Engineer: The starting design is an antibody Fv against the FKBP-type PPIase domain of Mycobacterium leprae trigger factor.

Target: GDFVSIDLSATINGEKVPNADAEGLSHEVGYGRLIAGLDDALVGLSAGESRVFTTQLATSKHAGQDAEVIVTVKSVKERELP

Starting Fv: VH: EVQLVQSGAEVKKPGSSVKVSCKASGGTLTNVLYSWVRQAPGQGLEWMGVIDSDQGRINYAQKFQGRVTITADESTSTAYMELSSLRSEDTAVYYCARTRPDSRLATLAYWGQGTLVTVSS VL: NFMLTQPHSVSESPGKTVTISCTRSSGSDSDLSIQWYQQRPGSAPTTVIYENDKRASGVPDRFSGSIDSSSNSASLTISGLKTEDEADYYCQSFNSLILLYVFGGGTKLTVL

Co-folded model of the target and the binder:
């Protein structure tokens, strides 16, 4: 349920994937199906920490190939109700 | 040729929900992305969210997070968008749009005819 | 994460050339990949240009697209303007990692 602000970038075989990065993305941990493996990769990370995980991107150019995604936690914020 | 046919116009009261359907003729849901895009009267296109029915990936525009639910039923080649807690500013034409089943996932190649949803008391 | 900014309106005479700009905010360092859509009144949008400079099937060659990476922008150019080109035009980009579609605010083209 916590919200995190994260940066993401992806490579395939060491090469950057065009249009496959994000800065300051607000993500609620445990919700949605944005990227397979993202929530698991976020477990135990604090602000300023990074992790690499493997997933498949939504692009047929690289169908069947794993992408390496670097996730960096920028901040962690508990859900606040209005 | 692929056609996207949407459900008919709806008139809703504030606080209620609406669910719009989008049926693809002659196609499958494999390797395509379905997006929902709305357009308020006299305004521009506003992307709401997308589903990758094949891999189950979903993303919603932050503005609609918590109010929108997008689903797909592969057996009927139909995508759905449900918007809850409606208010008058949700009055708009709601479009479904779909990619081609190849490497052109950036392009919304097919568009439905649009569904007018009017929210008034 | 980023916005696409278009002029609100442009106008030009039949037979002339018009360029509609689309500028991406400085919040992204990924390569530009821009689609352009035409929307006539009362109709759904249709694709004009995809992948920066490729024309969709059936689109006349007087429509062209380009990008300028140094200014983080894309352009739709329509030469030999016809009255039927009067429409709203939207640029759009896509992020494949997070499944994000971003639309510009739209440009109303008037052919006077």

How does it sit?

Analyst: Every complex here is modeled, and every outcome is a prediction rather than a measurement. Numbering runs sequentially along each chain.

In CDR-L3, light-chain Leu97 rests in a hydrophobic patch that includes target Leu8, Ala20, Ile35, Leu57 and Val69, while light-chain Ile98 covers target Ala22, Leu25 and Leu34. Heavy-chain CDR-H2 lies along target Arg33 and Leu34, and CDR-H3 meets target Ala58 and Thr59.

Engineer: What does heavy-chain p.Asp102Tyr + p.Ser103Leu do?

Analyst: In CDR-H3, Asp102 has no stable contact, and Ser103 grazes target Ser60 and Lys61. The mutant scores far below the starting design, which remains the baseline. No reliable pose emerges, so contacts cannot explain the drop. Two bulky side chains may fit poorly beside this polar loop.

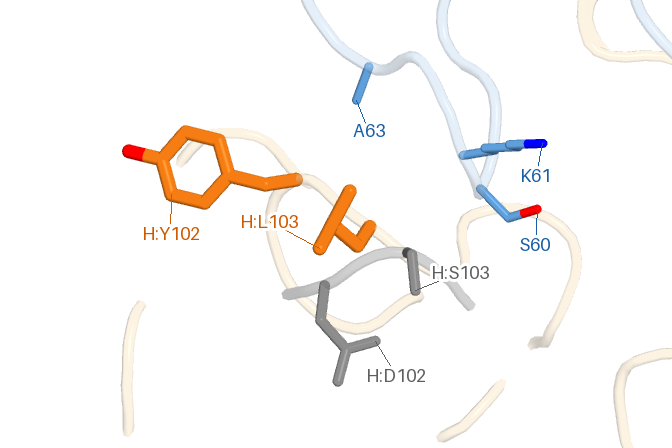
Heavy-chain p.Asp102Tyr + p.Ser103Leu near target Ser60, Lys61 and Ala63, with old side chains gray, new ones orange and target residues blue. These views use one predicted model apiece and draw its polar contacts as dashes; some don't hold up in repeat predictions, and the text doesn't count them.

Engineer: And light-chain p.Phe94Tyr + p.Ser96Pro?

Analyst: In CDR-L3, Phe94 brushes target Asn19 and Ala58, and Ser96 shares a backbone hydrogen bond with that asparagine. This pair scores above the baseline and replaces it. Tyr94 hydrogen-bonds to target Asn19 and the Ala58 backbone, while Pro96 nestles against target Ala20, Leu57 and Thr59. The added hydroxyl and a stiffer, more hydrophobic loop may both help.

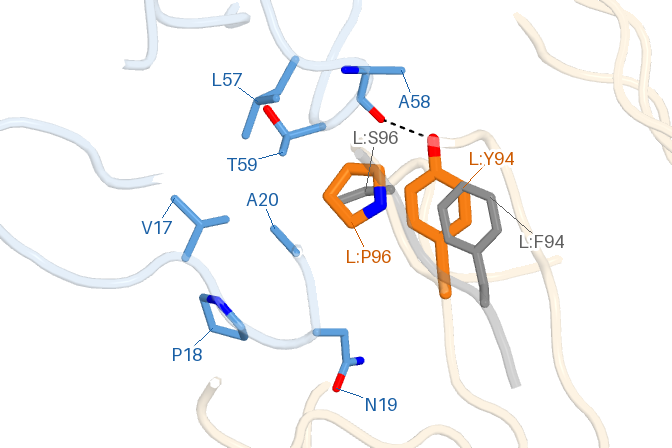
Light-chain p.Phe94Tyr + p.Ser96Pro with target Asn19, Ala20, Leu57, Ala58 and Thr59.

Engineer: What about heavy-chain p.Leu105Lys + light-chain p.Ser33Asp?

Analyst: Leu105, in CDR-H3, lies against target Ala58 and Thr59, with a backbone bond to the latter. The backbone of Ser33, in CDR-L1, bonds to target Asn19. The mutant scores above the baseline, and both mutations carry forward. Lys105 still meets target Thr59, Asp33 only skims target Asn19, and light-chain Ser93 gains a bond to that asparagine. These exchanges do not clearly explain the gain.

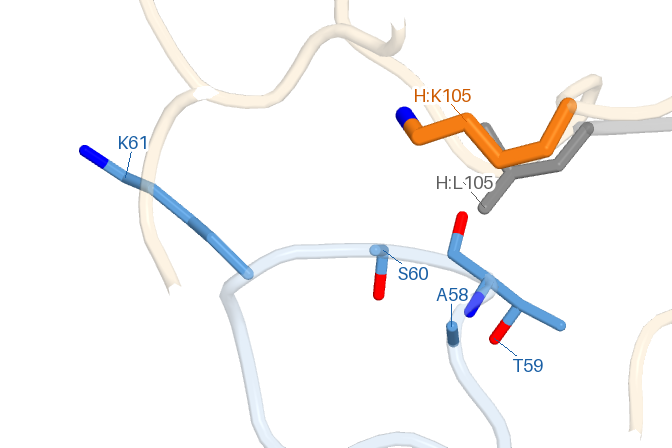
Heavy-chain p.Leu105Lys beside target Ala58 through Lys61.

Engineer: How does heavy-chain p.Lys105Leu + light-chain p.Asp33Ser + p.Pro96Ser fare?

Analyst: Lys105 contacts target Thr59, Asp33 skims target Asn19, and Pro96 sits on target Ala20 and Leu57. Reverting all three scores far below the baseline, which stands. Leu105 keeps the threonine contact and both serines bond to target Asn19, but light-chain Phe2 and Arg24 let go of it. Losing proline's packing plausibly adds to the cost of undoing the previous gain.

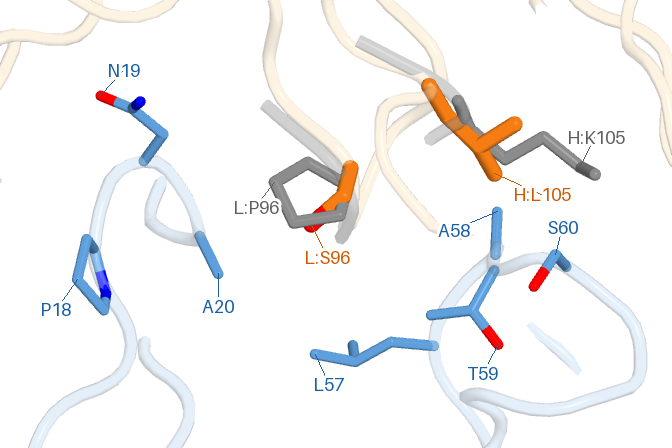
Heavy-chain p.Lys105Leu + light-chain p.Pro96Ser with target Asn19, Ala20, Leu57 and Thr59.

Engineer: And heavy-chain p.Asn31Asp + light-chain p.Asp29Ile?

Analyst: Asn31, in CDR-H1, has no lasting contact, and Asp29, in CDR-L1, just reaches target Val17 and Pro18. The mutant scores about level with the baseline and is dropped. Neither new residue engages the target, so these positions look peripheral.

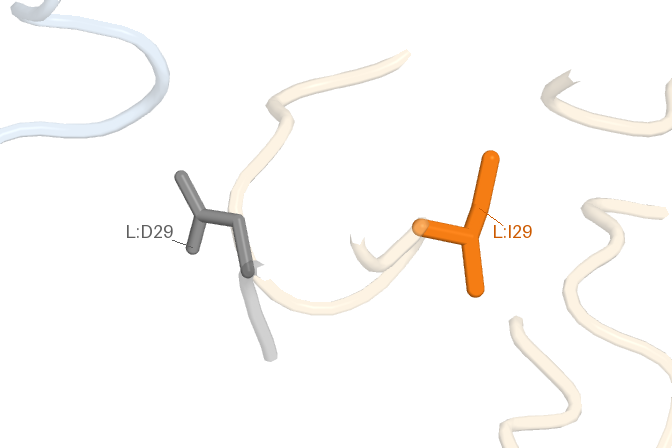
Light-chain p.Asp29Ile, with the old binder overlaid on the new pose and no target residue close enough to draw.

Engineer: What happens with heavy-chain p.Arg57Leu + light-chain p.Ile98Arg?

Analyst: Arg57, in CDR-H2, lightly touches the target around Leu34 and Gln56, and Ile98 covers target Ala22 and Leu34. This scores below the baseline and is set aside. Leu57 settles against target Arg33, Leu34 and Ile35, but Arg98 keeps only target Ala22. A charge at this hydrophobic spot is a likely cost.

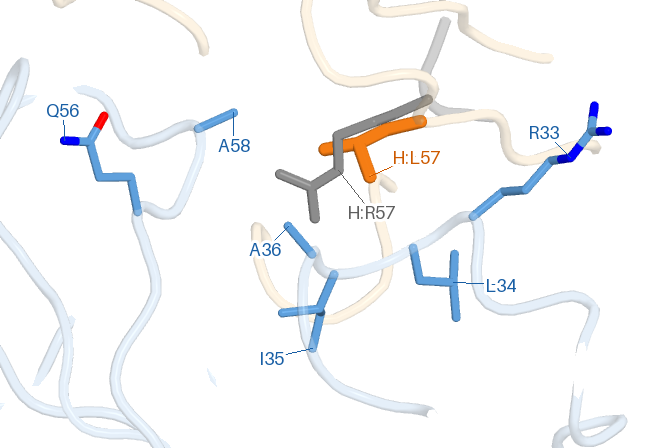
Heavy-chain p.Arg57Leu near target Arg33, Leu34, Ile35 and Gln56.

Engineer: How about heavy-chain p.Ile58Asp + p.Arg104Glu?

Analyst: Ile58, in CDR-H2, grazes target Arg33 and Leu34, while Arg104, in CDR-H3, has no consistent partner. Scoring slightly above the baseline, the mutant takes its place. Asp58 forms a salt bridge and a backbone hydrogen bond with target Arg33, and Glu104 meets target Ser60. Acids may suit the positive charges of target Arg33 and Lys61, though neither mutation is isolated.

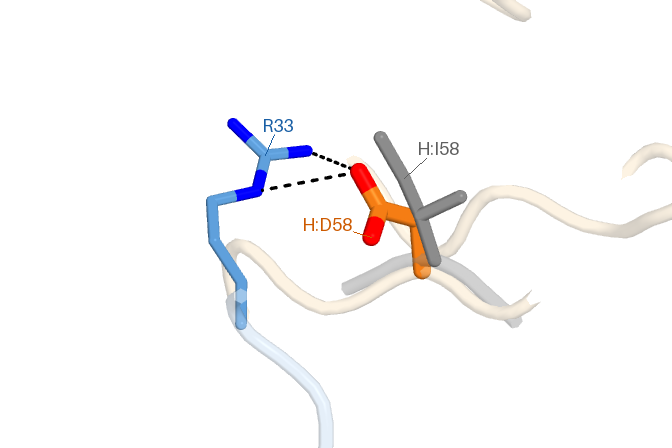
Heavy-chain p.Ile58Asp beside target Arg33.

Engineer: And heavy-chain p.Asp58Gln + light-chain p.Leu97Met + p.Ile98Met?

Analyst: Asp58 holds target Arg33, Leu97 occupies the hydrophobic patch, and Ile98 touches target Ala22 and Leu34. The result scores far below the baseline and is discarded. Gln58 loses both bonds to the arginine. Met97 reaches the same residues as leucine, and Met98 trades target Ala22 for Leu25. The missing salt bridge, the cost of ordering flexible methionines, or both could be responsible.

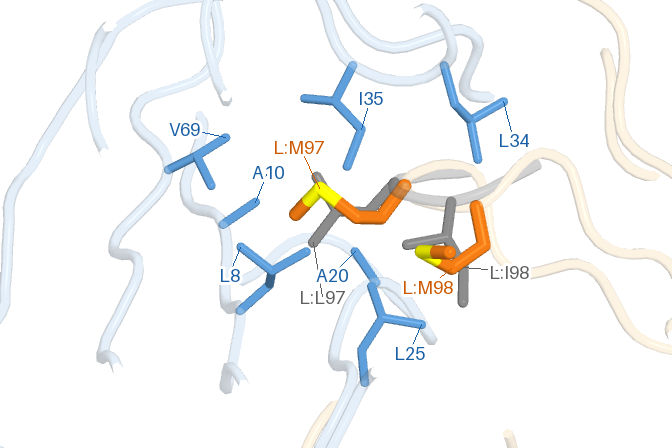
Light-chain p.Leu97Met + p.Ile98Met among target Leu8, Ala20, Leu25, Leu34 and Ile35.

Engineer: What comes of light-chain p.Lys54Gln + p.Ser93Gln?

Analyst: Lys54, in CDR-L2, has no stable contact, and Ser93, in CDR-L3, hydrogen-bonds to target Asn19. The mutant scores roughly even, so the baseline stays. Gln54 is equally uninvolved and Gln93 preserves the bond, suggesting that either polar side chain serves at 93.

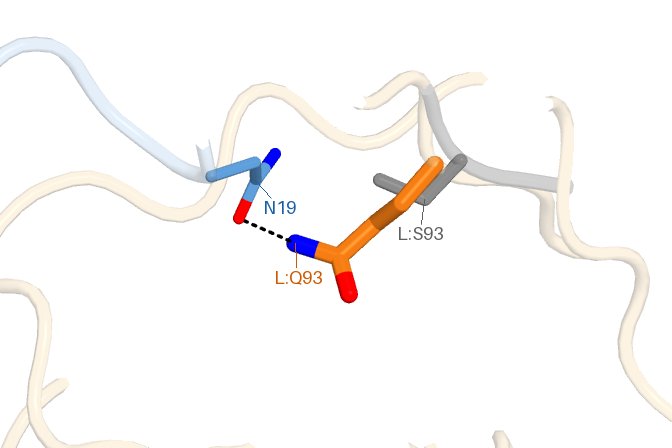
Light-chain p.Ser93Gln beside target Asn19.

Engineer: And heavy-chain p.Thr99Gly + light-chain p.Leu32Val?

Analyst: Neither Thr99 in CDR-H3 nor Leu32 in CDR-L1 holds a target contact. The pair scores slightly above the baseline and is kept. Gly99 remains uninvolved, but Val32 now leans on target Asn19. Heavy-chain Ser103 and light-chain Glu51 gain bonds to target Ser60, although heavy-chain Asp58 loses its salt bridge. Smaller residues may let the loops settle differently.

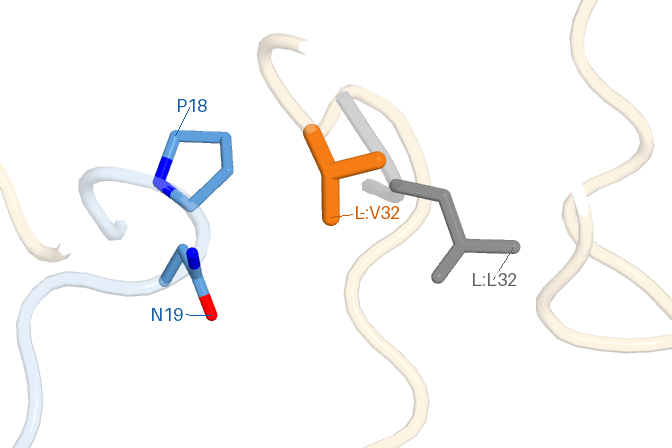
Light-chain p.Leu32Val near target Pro18 and Asn19.

Engineer: What about heavy-chain p.Gly56Arg + p.Ala106Ser?

Analyst: Gly56, in CDR-H2, brushes target Arg33, and Ala106, in CDR-H3, skims target Ala58 and Thr59. This scores on a par with the baseline and is not retained. Arg56 and Ser106 make similarly faint contacts, which probably explains the small effect.

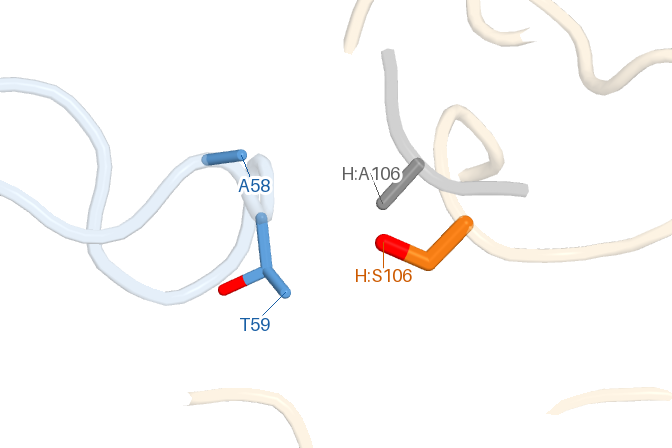
Heavy-chain p.Ala106Ser near target Ala58 and Thr59.

Engineer: How does heavy-chain p.Arg57Leu + p.Lys105Leu + light-chain p.Ile98Val compare?

Analyst: Arg57 lies against target Arg33 and bonds to the target Leu34 backbone. Lys105 contacts target Ala58, and Ile98 target Leu34. The mutant scores about level, leaving the baseline unchanged. Leu57 meets target Arg33 and Ile35, Leu105 makes only glancing contact, and Val98 covers target Leu34 and Ile35. Since Leu57 is tolerated here, light-chain Arg98 looks the likelier cause of the earlier loss, though the backgrounds differ.

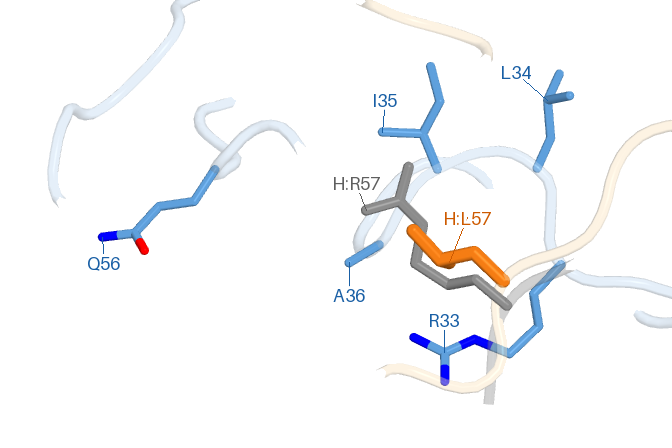
Heavy-chain p.Arg57Leu with target Arg33 through Ala36 and Gln56.

Engineer: And heavy-chain p.Ala106Ser + light-chain p.Ser30Asp + p.Ser93Gln?

Analyst: Ala106 grazes target Ala58 and Thr59, Ser30 in CDR-L1 has no regular partner, and Ser93 bonds to target Asn19. Together the mutations score slightly above the baseline and carry forward. Ser106 has no stable contact, Asp30 brushes target Pro18, and Gln93 keeps the bond. The gain may be indirect, since heavy-chain Arg57 and Glu104 acquire bonds to the target backbone at Gln56 and Lys61, respectively.

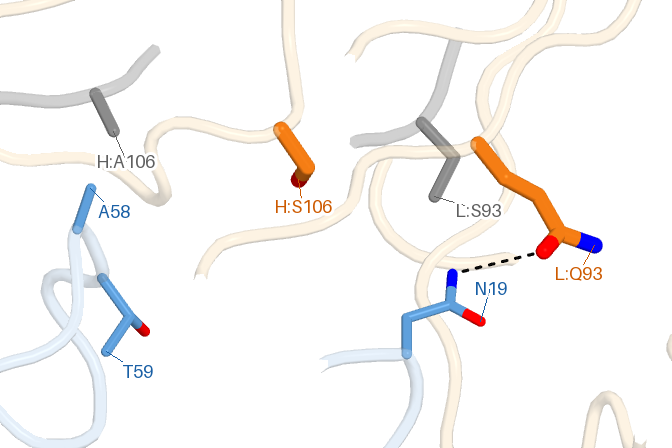
Heavy-chain p.Ala106Ser + light-chain p.Ser93Gln with target Asn19, Ala58 and Thr59.

Engineer: What does heavy-chain p.Glu104Tyr + light-chain p.Pro96Leu do?

Analyst: Glu104 hydrogen-bonds to target Thr59 and the backbone of target Ser60 and Lys61. Pro96 rests on target Asn19 and Ala20 and shares a backbone bond with target Ala58. The mutant scores far below the baseline, which holds. Tyr104 makes just a backbone bond to target Ser60, while Leu96 bonds to the target Asn19 backbone and touches target Thr59. Both the carboxylate's network and proline's rigidity are probably missed.

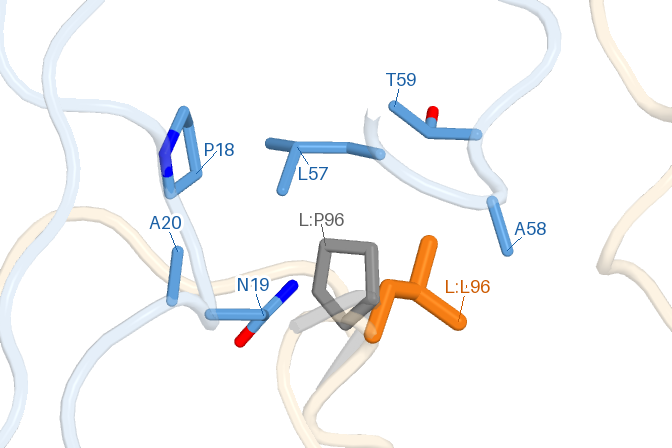
Light-chain p.Pro96Leu among target Asn19, Ala20, Ala58 and Thr59.

Engineer: And heavy-chain p.Glu104Gly + light-chain p.Ile98Leu?

Analyst: Glu104 grips target Thr59 through Lys61, and Ile98 spans target Ala22 and Leu34. This one scores below the baseline and is dropped. Gly104 scarcely reaches target Ser60, and Leu98 loses target Leu34. Lost hydrogen bonds and altered branching may outweigh a new salt bridge between light-chain Asp30 and target Lys16.

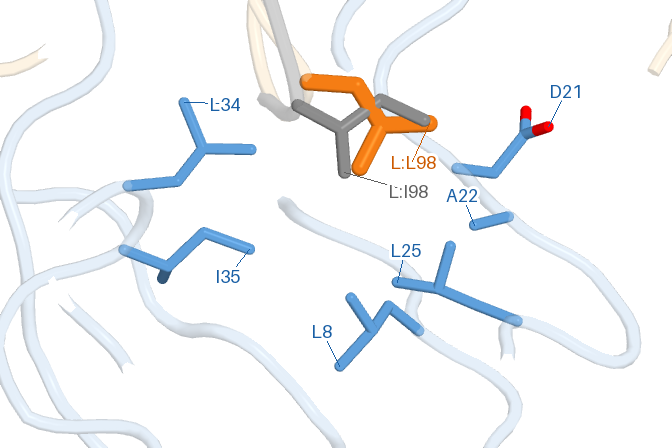
Light-chain p.Ile98Leu near target Ala22, Leu25, Leu34 and Ile35.

Engineer: What about heavy-chain p.Glu104Asn + light-chain p.Leu97Tyr?

Analyst: Glu104 holds that same loop, and Leu97 sits among target Leu8, Ala20, Ile35 and Leu57. The mutant scores far below the baseline and is not kept. The pose shifts, and Asn104 finds no lasting partner. Tyr97 leaves target Leu8 and Ile35 and hydrogen-bonds to target His62. Its ring may be too large for the patch, though the glutamate is lost at the same time.

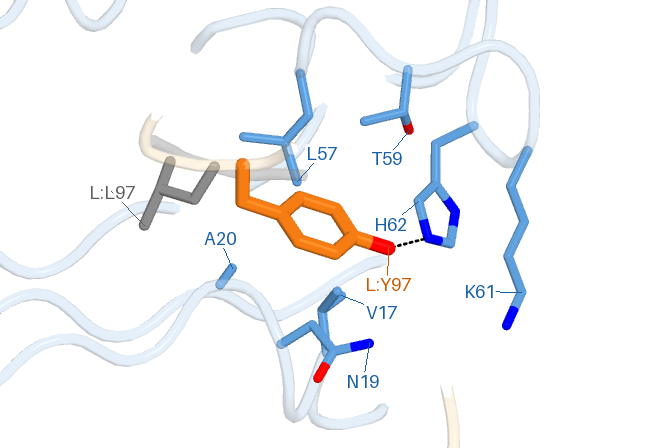
Light-chain p.Leu97Tyr with target Val17, Asn19, Leu57, Thr59 and His62.

Engineer: Which design is best overall, and what does this target want?

Analyst: The current baseline scores far above the start and has a confident predicted interface. It carries heavy-chain p.Ile58Asp + p.Thr99Gly + p.Arg104Glu + p.Leu105Lys + p.Ala106Ser and light-chain p.Ser30Asp + p.Leu32Val + p.Ser33Asp + p.Ser93Gln + p.Phe94Tyr + p.Ser96Pro.

Final Fv: VH: EVQLVQSGAEVKKPGSSVKVSCKASGGTLTNVLYSWVRQAPGQGLEWMGVIDSDQGRDNYAQKFQGRVTITADESTSTAYMELSSLRSEDTAVYYCARGRPDSEKSTLAYWGQGTLVTVSS VL: NFMLTQPHSVSESPGKTVTISCTRSSGSDDDVDIQWYQQRPGSAPTTVIYENDKRASGVPDRFSGSIDSSSNSASLTISGLKTEDEADYYCQQYNPLILLYVFGGGTKLTVL

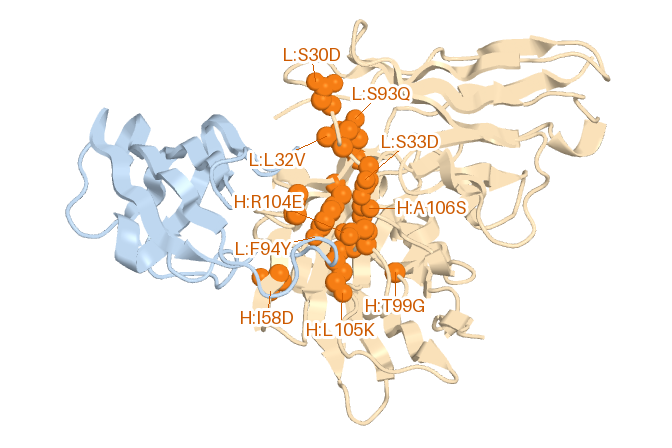
The whole final complex, with the target pale blue, the binder pale orange and side chains that differ from the start as orange spheres.

Analyst: The predictions favor a compact hydrophobic center in light-chain CDR-L3: proline at 96, leucine at 97 against target Leu8, Ala20, Ile35 and Leu57, and isoleucine or perhaps valine at 98 against target Leu34. Around it they favor hydrogen bonds, from light-chain Tyr94 to target Asn19 and Ala58, from serine or glutamine at light-chain 93 to target Asn19, and from heavy-chain Glu104 to target Thr59 through Lys61. Heavy-chain 57 and 105 add packing and appear more tolerant.

They disfavor mutants that replace light-chain Pro96 or Leu97, put arginine, methionine or leucine at light-chain 98, remove heavy-chain Glu104, or add bulk at heavy-chain 102 and 103. Because every mutant combines changes, each single-position preference remains an inference.